A phenylalanine sits among the charged side chains of a largely helical surface on a phage tail assembly protein from Snodgrassella. That surface, which mixes hydrophobic patches, charges and exposed loop backbone, is the target of a 94-residue minibinder.

The target sequence: MRSILVELKHGFSIGDQTYKTLTLRQPRVADLIQAEQDISSKGGDIAFRAALIAICIERVADWDGVVTTKMISDLALTDYSILLEAFTGLDEEETQETKKDETC

The starting binder: MSPLEEANIIYRKIFKAQMNNGPPGAERRLVRRLMKELSEAKSDEELLERLRRYLMTDPEMQEILRKAGLTDIEEIARALFIALKEAEAEEKAQ

A model of the two together, with the target as the first chain:
Amino acid sequence: MRSILVELKHGFSIGDQTYKTLTLRQPRVADLIQAEQDISSKGGDIAFRAALIAICIERVADWDGVVTTKMISDLALTDYSILLEAFTGLDEEETQETKKDETC
Amino acid sequence: MSPLEEANIIYRKIFKAQMNNGPPGAERRLVRRLMKELSEAKSDEELLERLRRYLMTDPEMQEILRKAGLTDIEEIARALFIALKEAEAEEKAQ
Repeated sequence: MRSILVELKHGFSIGDQTYKTLTLRQPRVADLIQAEQDISSKGGDIAFRAALIAICIERVADWDGVVTTKMISDLALTDYSILLEAFTGLDEEETQETKKDETC
Repeated sequence: MSPLEEANIIYRKIFKAQMNNGPPGAERRLVRRLMKELSEAKSDEELLERLRRYLMTDPEMQEILRKAGLTDIEEIARALFIALKEAEAEEKAQ
């Protein structure tokens, strides 16, 4: 399972601290099922997507808390766009790599 | 590459097409449909048949598959099946 480092422009505001980096992993079907179960009939499609992203964040900088759907929903729009672009682009590199190994 | 890794690649192509080119909520409708098929199937064979039928008859999914460049229905159905069985196993391990 591959993960990447994402740098946000404005970051997460937690208490009086701001955290601008996070590690994001690839979503699995299990993660989507978990997000749907977490939101169920209580949230809309935007809340679902935020829940899914929150599940797939492995770590926020050196902050030791648990990422919540609200934290994602509260991000600046530009940060959400950065995060979403990273989230949807994780697998494109694997799709392009047909193992053309001409050395080694 | 393991069967699960291959299945996840196919699933993620669908997911990306839904988020980039699909109507709002398409990914949620996908997961709701998969959960329904998993819950109603009485056997693994029936689940695979239900997934195949879904892929062959759902207009929204067919459009998404075209945009994702996925054409092999049997391969796609098997990928969704593998991913669902893995998700089911993880739920039970909690």

The phenylalanine is the target's Phe48, and the binder's helix 2 lies against it, while helices 1 and 5 cover neighboring ground. Both chains have an Arg28, so it pays to watch which is meant. Every structure here, and every gain, loss or tie, is computed rather than measured. Each trial modifies the current lead, the best design so far.

## Trial 1: F15V/N20S

Does the binder hold the target better with F15V/N20S? No, predicted binding is about the same. On helix 1, the binder's Phe15 rests against the target's Pro27, Leu32, Leu52 and Phe87, whereas the smaller valine reaches only Leu32. Binder position 20 grazes the target's Thr88 as either asparagine or serine. The contacts don't explain why shedding so much packing costs so little. The starting design remains the current lead.

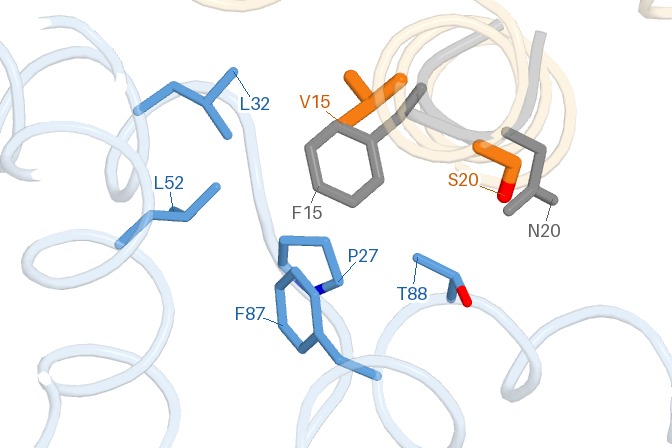
F15V/N20S, with old side chains in gray, new ones in orange, and the target's Pro27, Leu32, Leu52, Phe87 and Thr88 in blue. Throughout, dashed lines are the polar contacts of just the one model drawn; a bond that most other predictions lack is treated as absent in the text.

## Trial 2: R28N/A87R

What's the verdict on R28N/A87R? Unfavorable, with far weaker predicted binding. From helix 2, the binder's Arg28 lies against the target's Phe48, forms salt bridges with Glu36 and Asp45, and hydrogen-bonds to the loop backbone at Ser40, Gly43 and Gly44. Asparagine probably lacks the reach and charge to do all that. On helix 5, arginine replaces a small alanine that sits against the target's Ala30. The variant cannot be placed reliably on the target, and either substitution could be responsible.

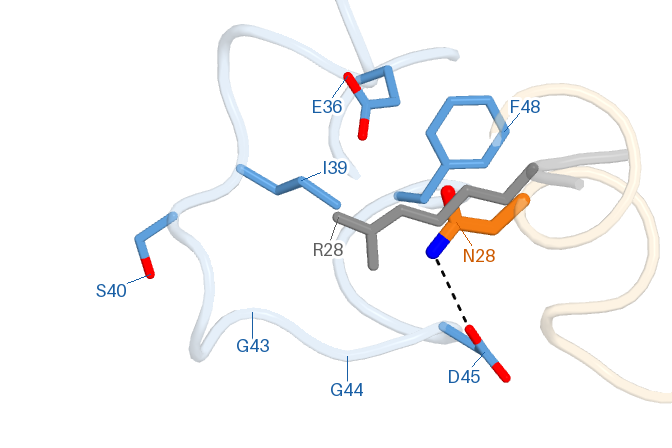
R28N beside the target's Glu36, Ser40, Gly43, Asp45 and Phe48.

## Trial 3: R28E/A87E

Is R28E/A87E harmful or helpful to the complex? Very harmful, by prediction. No dependable binding arrangement emerges, so the explanation is an inference. Glutamate at binder position 28 would face the target's Glu36 and Asp45, turning attraction into repulsion, while Glu87 would bring charge to the small nonpolar contact with the target's Ala30.

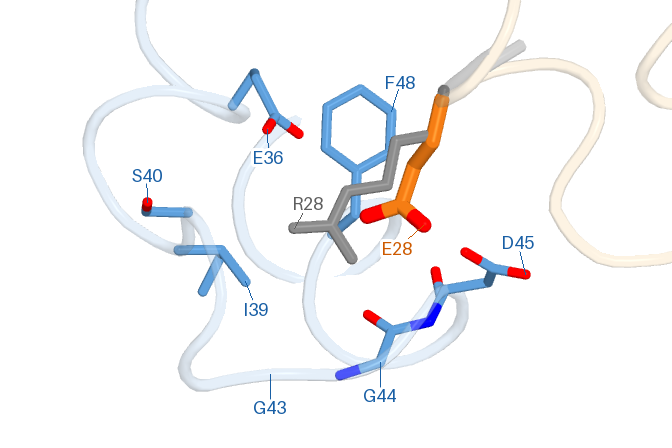
R28E, laid onto the earlier design's pose, near the target's Glu36, Asp45 and Phe48.

## Trial 4: R12I/R28Y

True or false: does R12I/R28Y bind as well as the current lead? False, it is predicted to bind far less well. The binder's Arg12, on helix 1, hydrogen-bonds to the target's Gln26 and pairs with Asp91, and an isoleucine side chain can do neither. Tyrosine at binder position 28 might suit the target's Phe48, but it offers the nearby acids no positive charge. The variant's placement is again uncertain, this time with the binder's Ala87 intact.

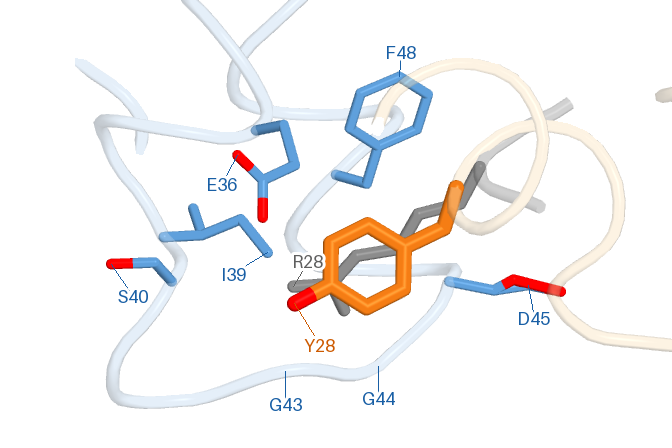
R28Y with the target's Glu36, Asp45 and Phe48.

## Trial 5: K16M/A83E

Does K16M/A83E make for better binding? Yes, far better in the prediction. On helix 5, the binder's Ala83 simply touches the target's Val29. Glutamate keeps that contact, hydrogen-bonds to the Val29 backbone and forms a salt bridge with the target's Arg28. On helix 1, the binder's Lys16 only brushes the target's Thr88, Gly89 and Glu92, while methionine settles against Thr88.

The binder's Glu27 and Leu34 also gain contacts with the target's Leu32 and Val29, respectively. The new polar anchor on helix 5 is a plausible cause, though the trial doesn't separate the two substitutions. Both are carried forward in the current lead.

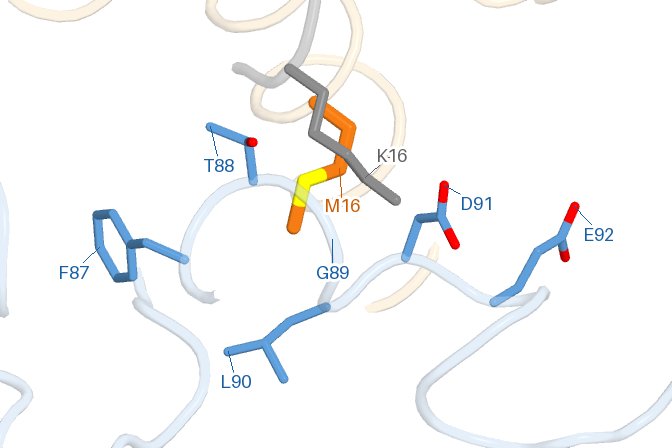
K16M near the target's Thr88, Gly89, Asp91 and Glu92.

## Trial 6: R28M/A87I

How does R28M/A87I fare? Poorly, with much weaker computed binding. Methionine has much of arginine's length, but it cannot reproduce the salt bridges to the target's Glu36 and Asp45 or the hydrogen bonds to the loop. Isoleucine at binder position 87 may also crowd the target's Ala30. With no trustworthy model of this complex, both ideas remain conjecture.

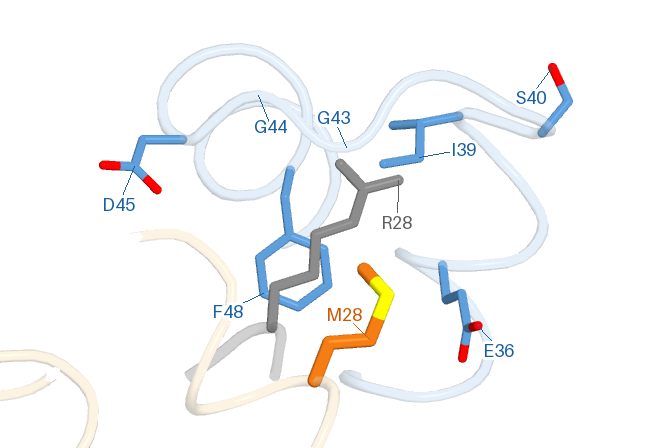
R28M among the target's Glu36, Ser40, Gly43, Asp45 and Phe48.

## Trial 7: V31F/L34I

Does V31F/L34I help or harm the complex? It harms the modelled complex greatly. On helix 2, the binder's Val31 fits against the target's Leu32 and Ile33. Phenylalanine keeps both and extends to Glu36, but isoleucine at binder position 34 loses leucine's hold on the target's Val29.

Helix 1 is affected too, as the target's Pro27 and Phe87 trade contact with the binder's Phe15 for contact with Met16. The bulky ring may disturb how the helices sit, or the lost leucine contact may matter more.

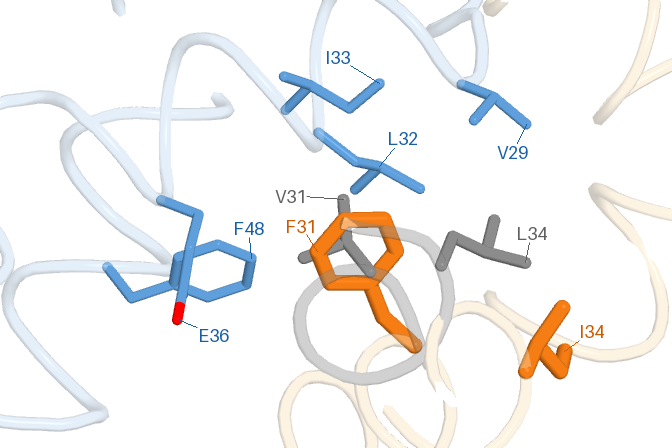
V31F/L34I with the target's Val29, Leu32, Ile33, Glu36 and Phe48.

## Trial 8: Y11I/K13R

Is it true that Y11I/K13R binds as well as the current lead? No, it is expected to bind far more weakly. The binder's Tyr11, on helix 1, spans the target's Arg28, Val29 and Leu32, while isoleucine touches only Val29. Binder position 13 goes from no steady contact to a glancing one with the target's Thr95.

Among other shifts, the binder's Arg12 gains a salt bridge to the target's Glu94, and the binder's Arg28 loses its bridge to Asp45. Removing the broad aromatic ring seems the likeliest cause, though it isn't tested alone.

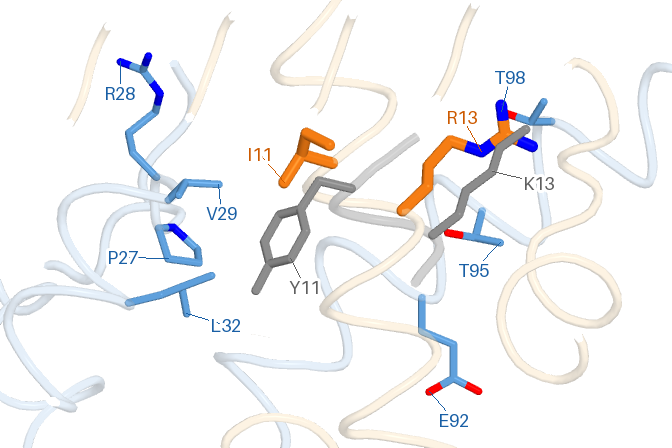
Y11I/K13R with the target's Arg28, Val29, Leu32 and Thr95.

## Trial 9: I9E/R12Y

Does the binder grip the target better with I9E/R12Y? Yes, predicted binding improves. In the current lead, the binder's Arg12 merely leans on the target's Gln26. Tyrosine covers both Gln26 and Pro27 and hydrogen-bonds to the backbone of the target's Phe87. A flat ring with a polar tip seems well suited to this mix of proline and exposed backbone.

Nearby on helix 1, Ile9 has no steady partner, but glutamate hydrogen-bonds to the target's Gln26, as the binder's Asn8 now does too. The two substitutions enter the current lead together.

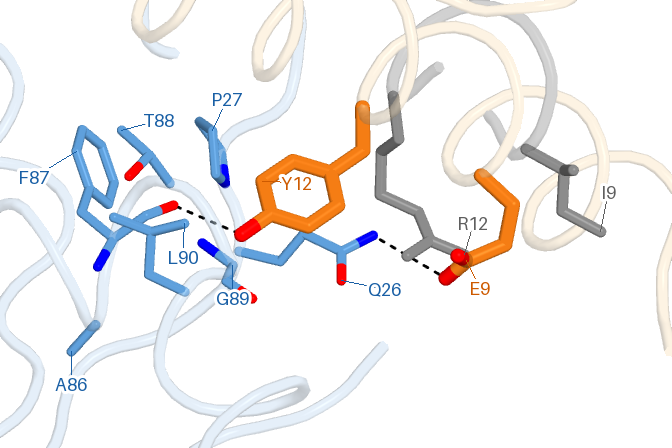
I9E/R12Y beside the target's Gln26, Pro27, Phe87 and Leu90.

## Trial 10: R28T/A87T

What's the verdict on R28T/A87T? Strongly unfavorable for predicted binding. Threonine is short and neutral, so it is unlikely to link the target's Glu36, Asp45 and loop backbone as the binder's Arg28 does. At binder position 87, it adds a branch next to the target's Ala30. No reliable placement is found, as with each earlier replacement of this arginine. That common thread implicates its loss, although a second substitution always accompanies it.

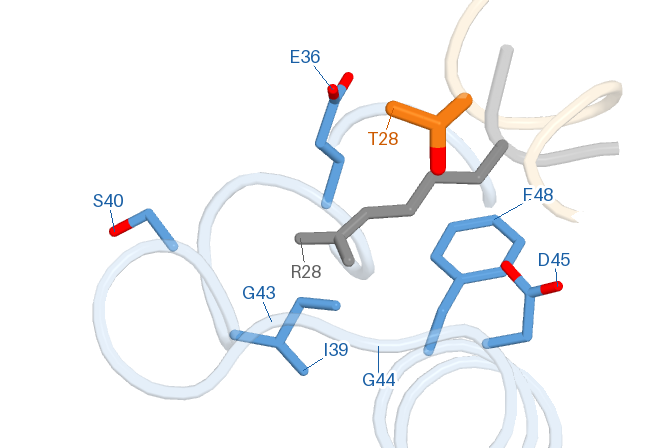
R28T near the target's Glu36, Ser40, Gly43, Asp45 and Phe48.

## Trial 11: M19F/E27P

Is M19F/E27P helpful or harmful? It is computed to be very harmful. Phenylalanine at binder position 19 meets the same target residues as methionine, Arg49 and Thr88. Proline at position 27, however, gives up glutamate's salt bridge to the target's Arg49 and hardly reaches Leu32, and its rigid backbone may unsettle helix 2. Other binder contacts fall away as well, including the bridge from Arg28 to the target's Asp45.

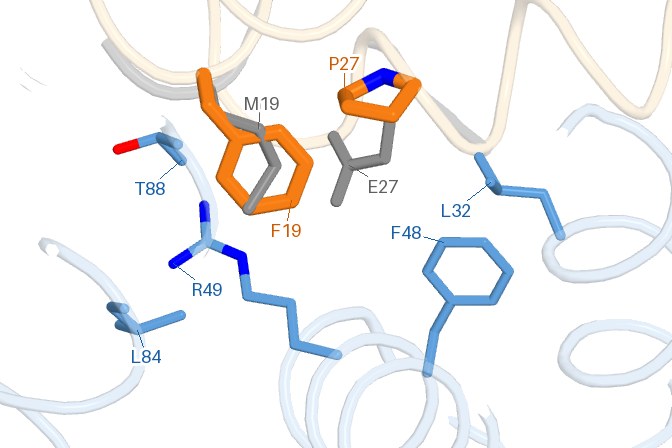
M19F/E27P with the target's Leu32, Phe48, Arg49, Leu84 and Thr88.

## Trial 12: E27I/E86G

True or false: does E27I/E86G match the current lead? False, its modelled binding is weaker. Isoleucine at binder position 27 finds the target's Phe48 but forfeits the Leu32 contact and the Arg49 salt bridge. Glycine at position 86 removes a faint contact with the target's Arg28 and may loosen helix 5.

The binder gains polar links through Leu4 and Glu9 but loses others through Asn20 and its own Arg28. Together with the proline result, this suggests that an acid opposite the target's Arg49 is useful.

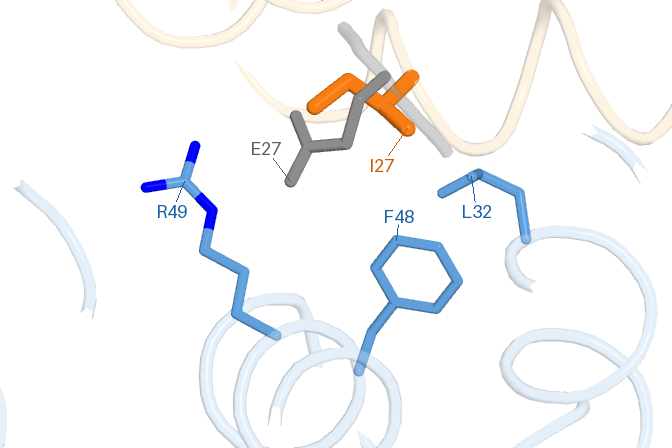
E27I beside the target's Leu32, Phe48 and Arg49.

## Trial 13: L4E/M16K

Is binding better with L4E/M16K? Yes, the prediction is better. The binder's Leu4 touches the target's Arg28, while glutamate there makes no lasting contact. Lysine, returning to position 16, keeps methionine's contact with the target's Thr88 and adds a salt bridge to Asp91.

The binder's Glu9 now pairs with the target's Arg2, and Tyr12 reaches the target's Thr88 and Leu90 backbone, although the binder's Phe15 and Asn20 lose some contacts. Lys16 only skims the target in the starting design, so its value may depend on neighbors such as Tyr12. Neither substitution is isolated, and both join the current lead.

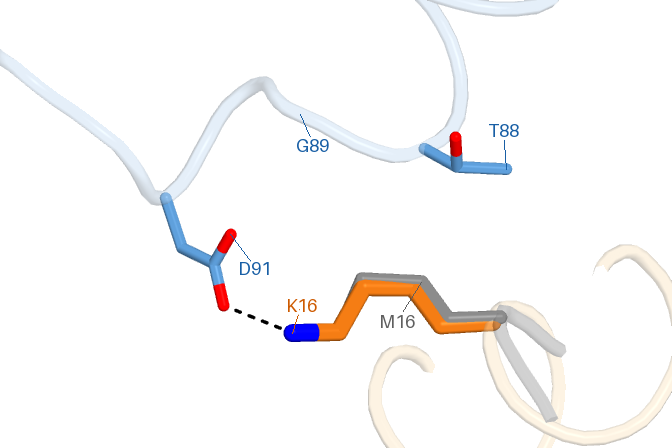
M16K with the target's Thr88, Gly89 and Asp91.

## Trial 14: E5A/N20D

Where does E5A/N20D leave binding? Essentially unchanged, by prediction. Alanine removes the fleeting contact between the binder's Glu5 and the target's Met1. Aspartate at binder position 20 sits more loosely against the target's Thr88 than asparagine does. Both helix 1 positions appear peripheral, and the current lead stays as it is.

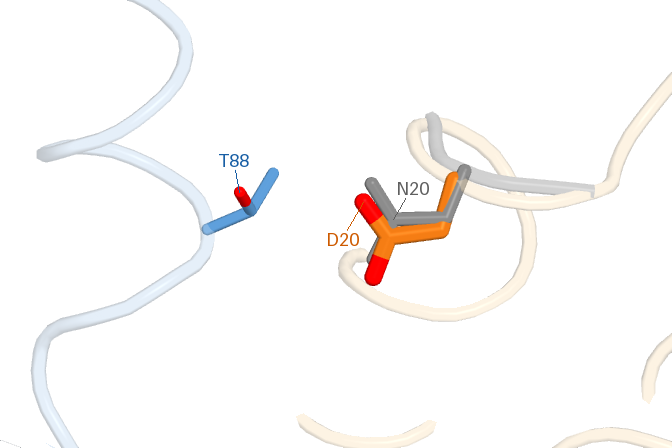
N20D next to the target's Thr88.

## Trial 15: N8S/N20S

Does N8S/N20S harm or help the complex? It harms it, weakening computed binding. The binder's Asn8 hydrogen-bonds to the target's Gln26 and to the backbone of Pro27. Serine still touches the target's Arg28 and bonds to Gln26 through its own backbone, but the Pro27 link is gone. The binder's Glu9 and Arg28 also lose hydrogen bonds, despite a few new contacts elsewhere.

Ser20 only skims the target's Thr88. Since two earlier pairs involving position 20 are roughly neutral, the shorter side chain at position 8 is the likelier cause.

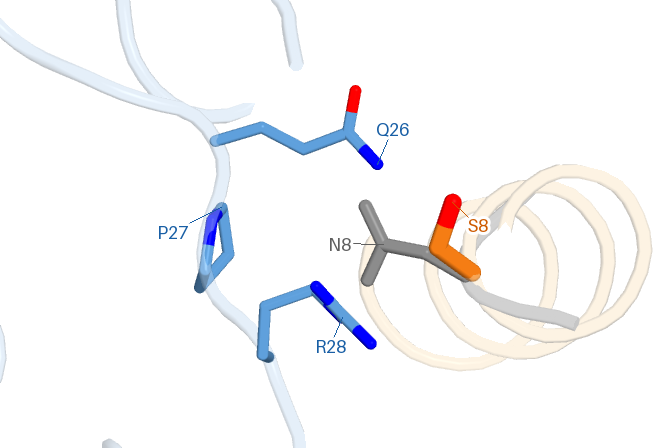
N8S with the target's Gln26, Pro27 and Arg28.

## Trial 16: E5M/F15Y

Is it true that E5M/F15Y binds as well as the current lead? Yes, it is predicted to bind about equally well. Tyrosine at binder position 15 keeps phenylalanine's contacts with the target's Pro27, Leu52 and Phe87 and adds Leu32, so there seems to be room for the hydroxyl. Methionine at position 5, like glutamate, scarcely meets the target's Met1. Neither substitution is kept.

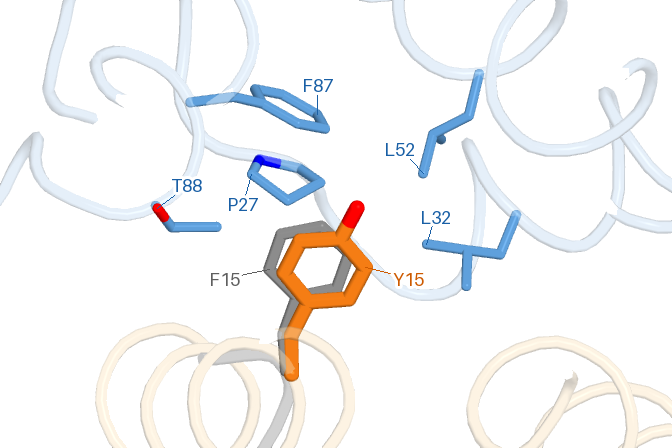
F15Y among the target's Pro27, Leu32, Leu52 and Phe87.

## What this target wants from a binder

The best design overall comes from trial 13. It differs from the start by L4E/I9E/R12Y/A83E and is predicted to bind far better, with a confidently modelled interface.

Its sequence: MSPEEEANEIYYKIFKAQMNNGPPGAERRLVRRLMKELSEAKSDEELLERLRRYLMTDPEMQEILRKAGLTDIEEIARALFIELKEAEAEEKAQ

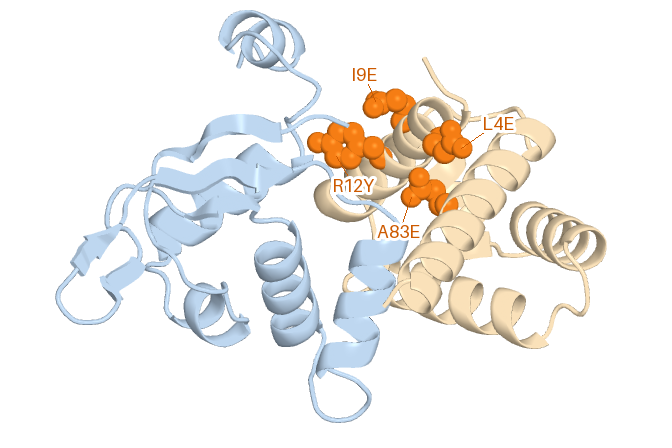
The whole final complex, with the target in pale blue, the binder in pale orange, and side chains that differ from the start as orange spheres.

Because substitutions come in pairs, lessons about single positions are inferences. On helix 2, the predictions most consistently favor arginine at binder position 28, where one long, positive side chain joins the target's Glu36, Asp45, Phe48 and loop backbone. They also favor glutamate at 27, facing the target's Arg49, and valine at 31 with leucine at 34, over the hydrophobic patch formed by the target's Val29, Leu32 and Ile33.

On helix 1, they favor tyrosine at 11 for broad packing and at 12 for both packing and hydrogen bonds to the target's backbone. Around these, the binder's Asn8 and Glu9 engage the target's Gln26, and Lys16 meets the target's Asp91. On helix 5, they favor glutamate at 83, against the backbone of the target's Val29, and retain a small alanine at 87. Binder positions 5, 15 and 20 appear more forgiving.

The predictions argue against replacing the binder's Arg28, shrinking Tyr11 or Asn8, removing the acid at 27, or combining a bulky ring at 31 with isoleucine at 34.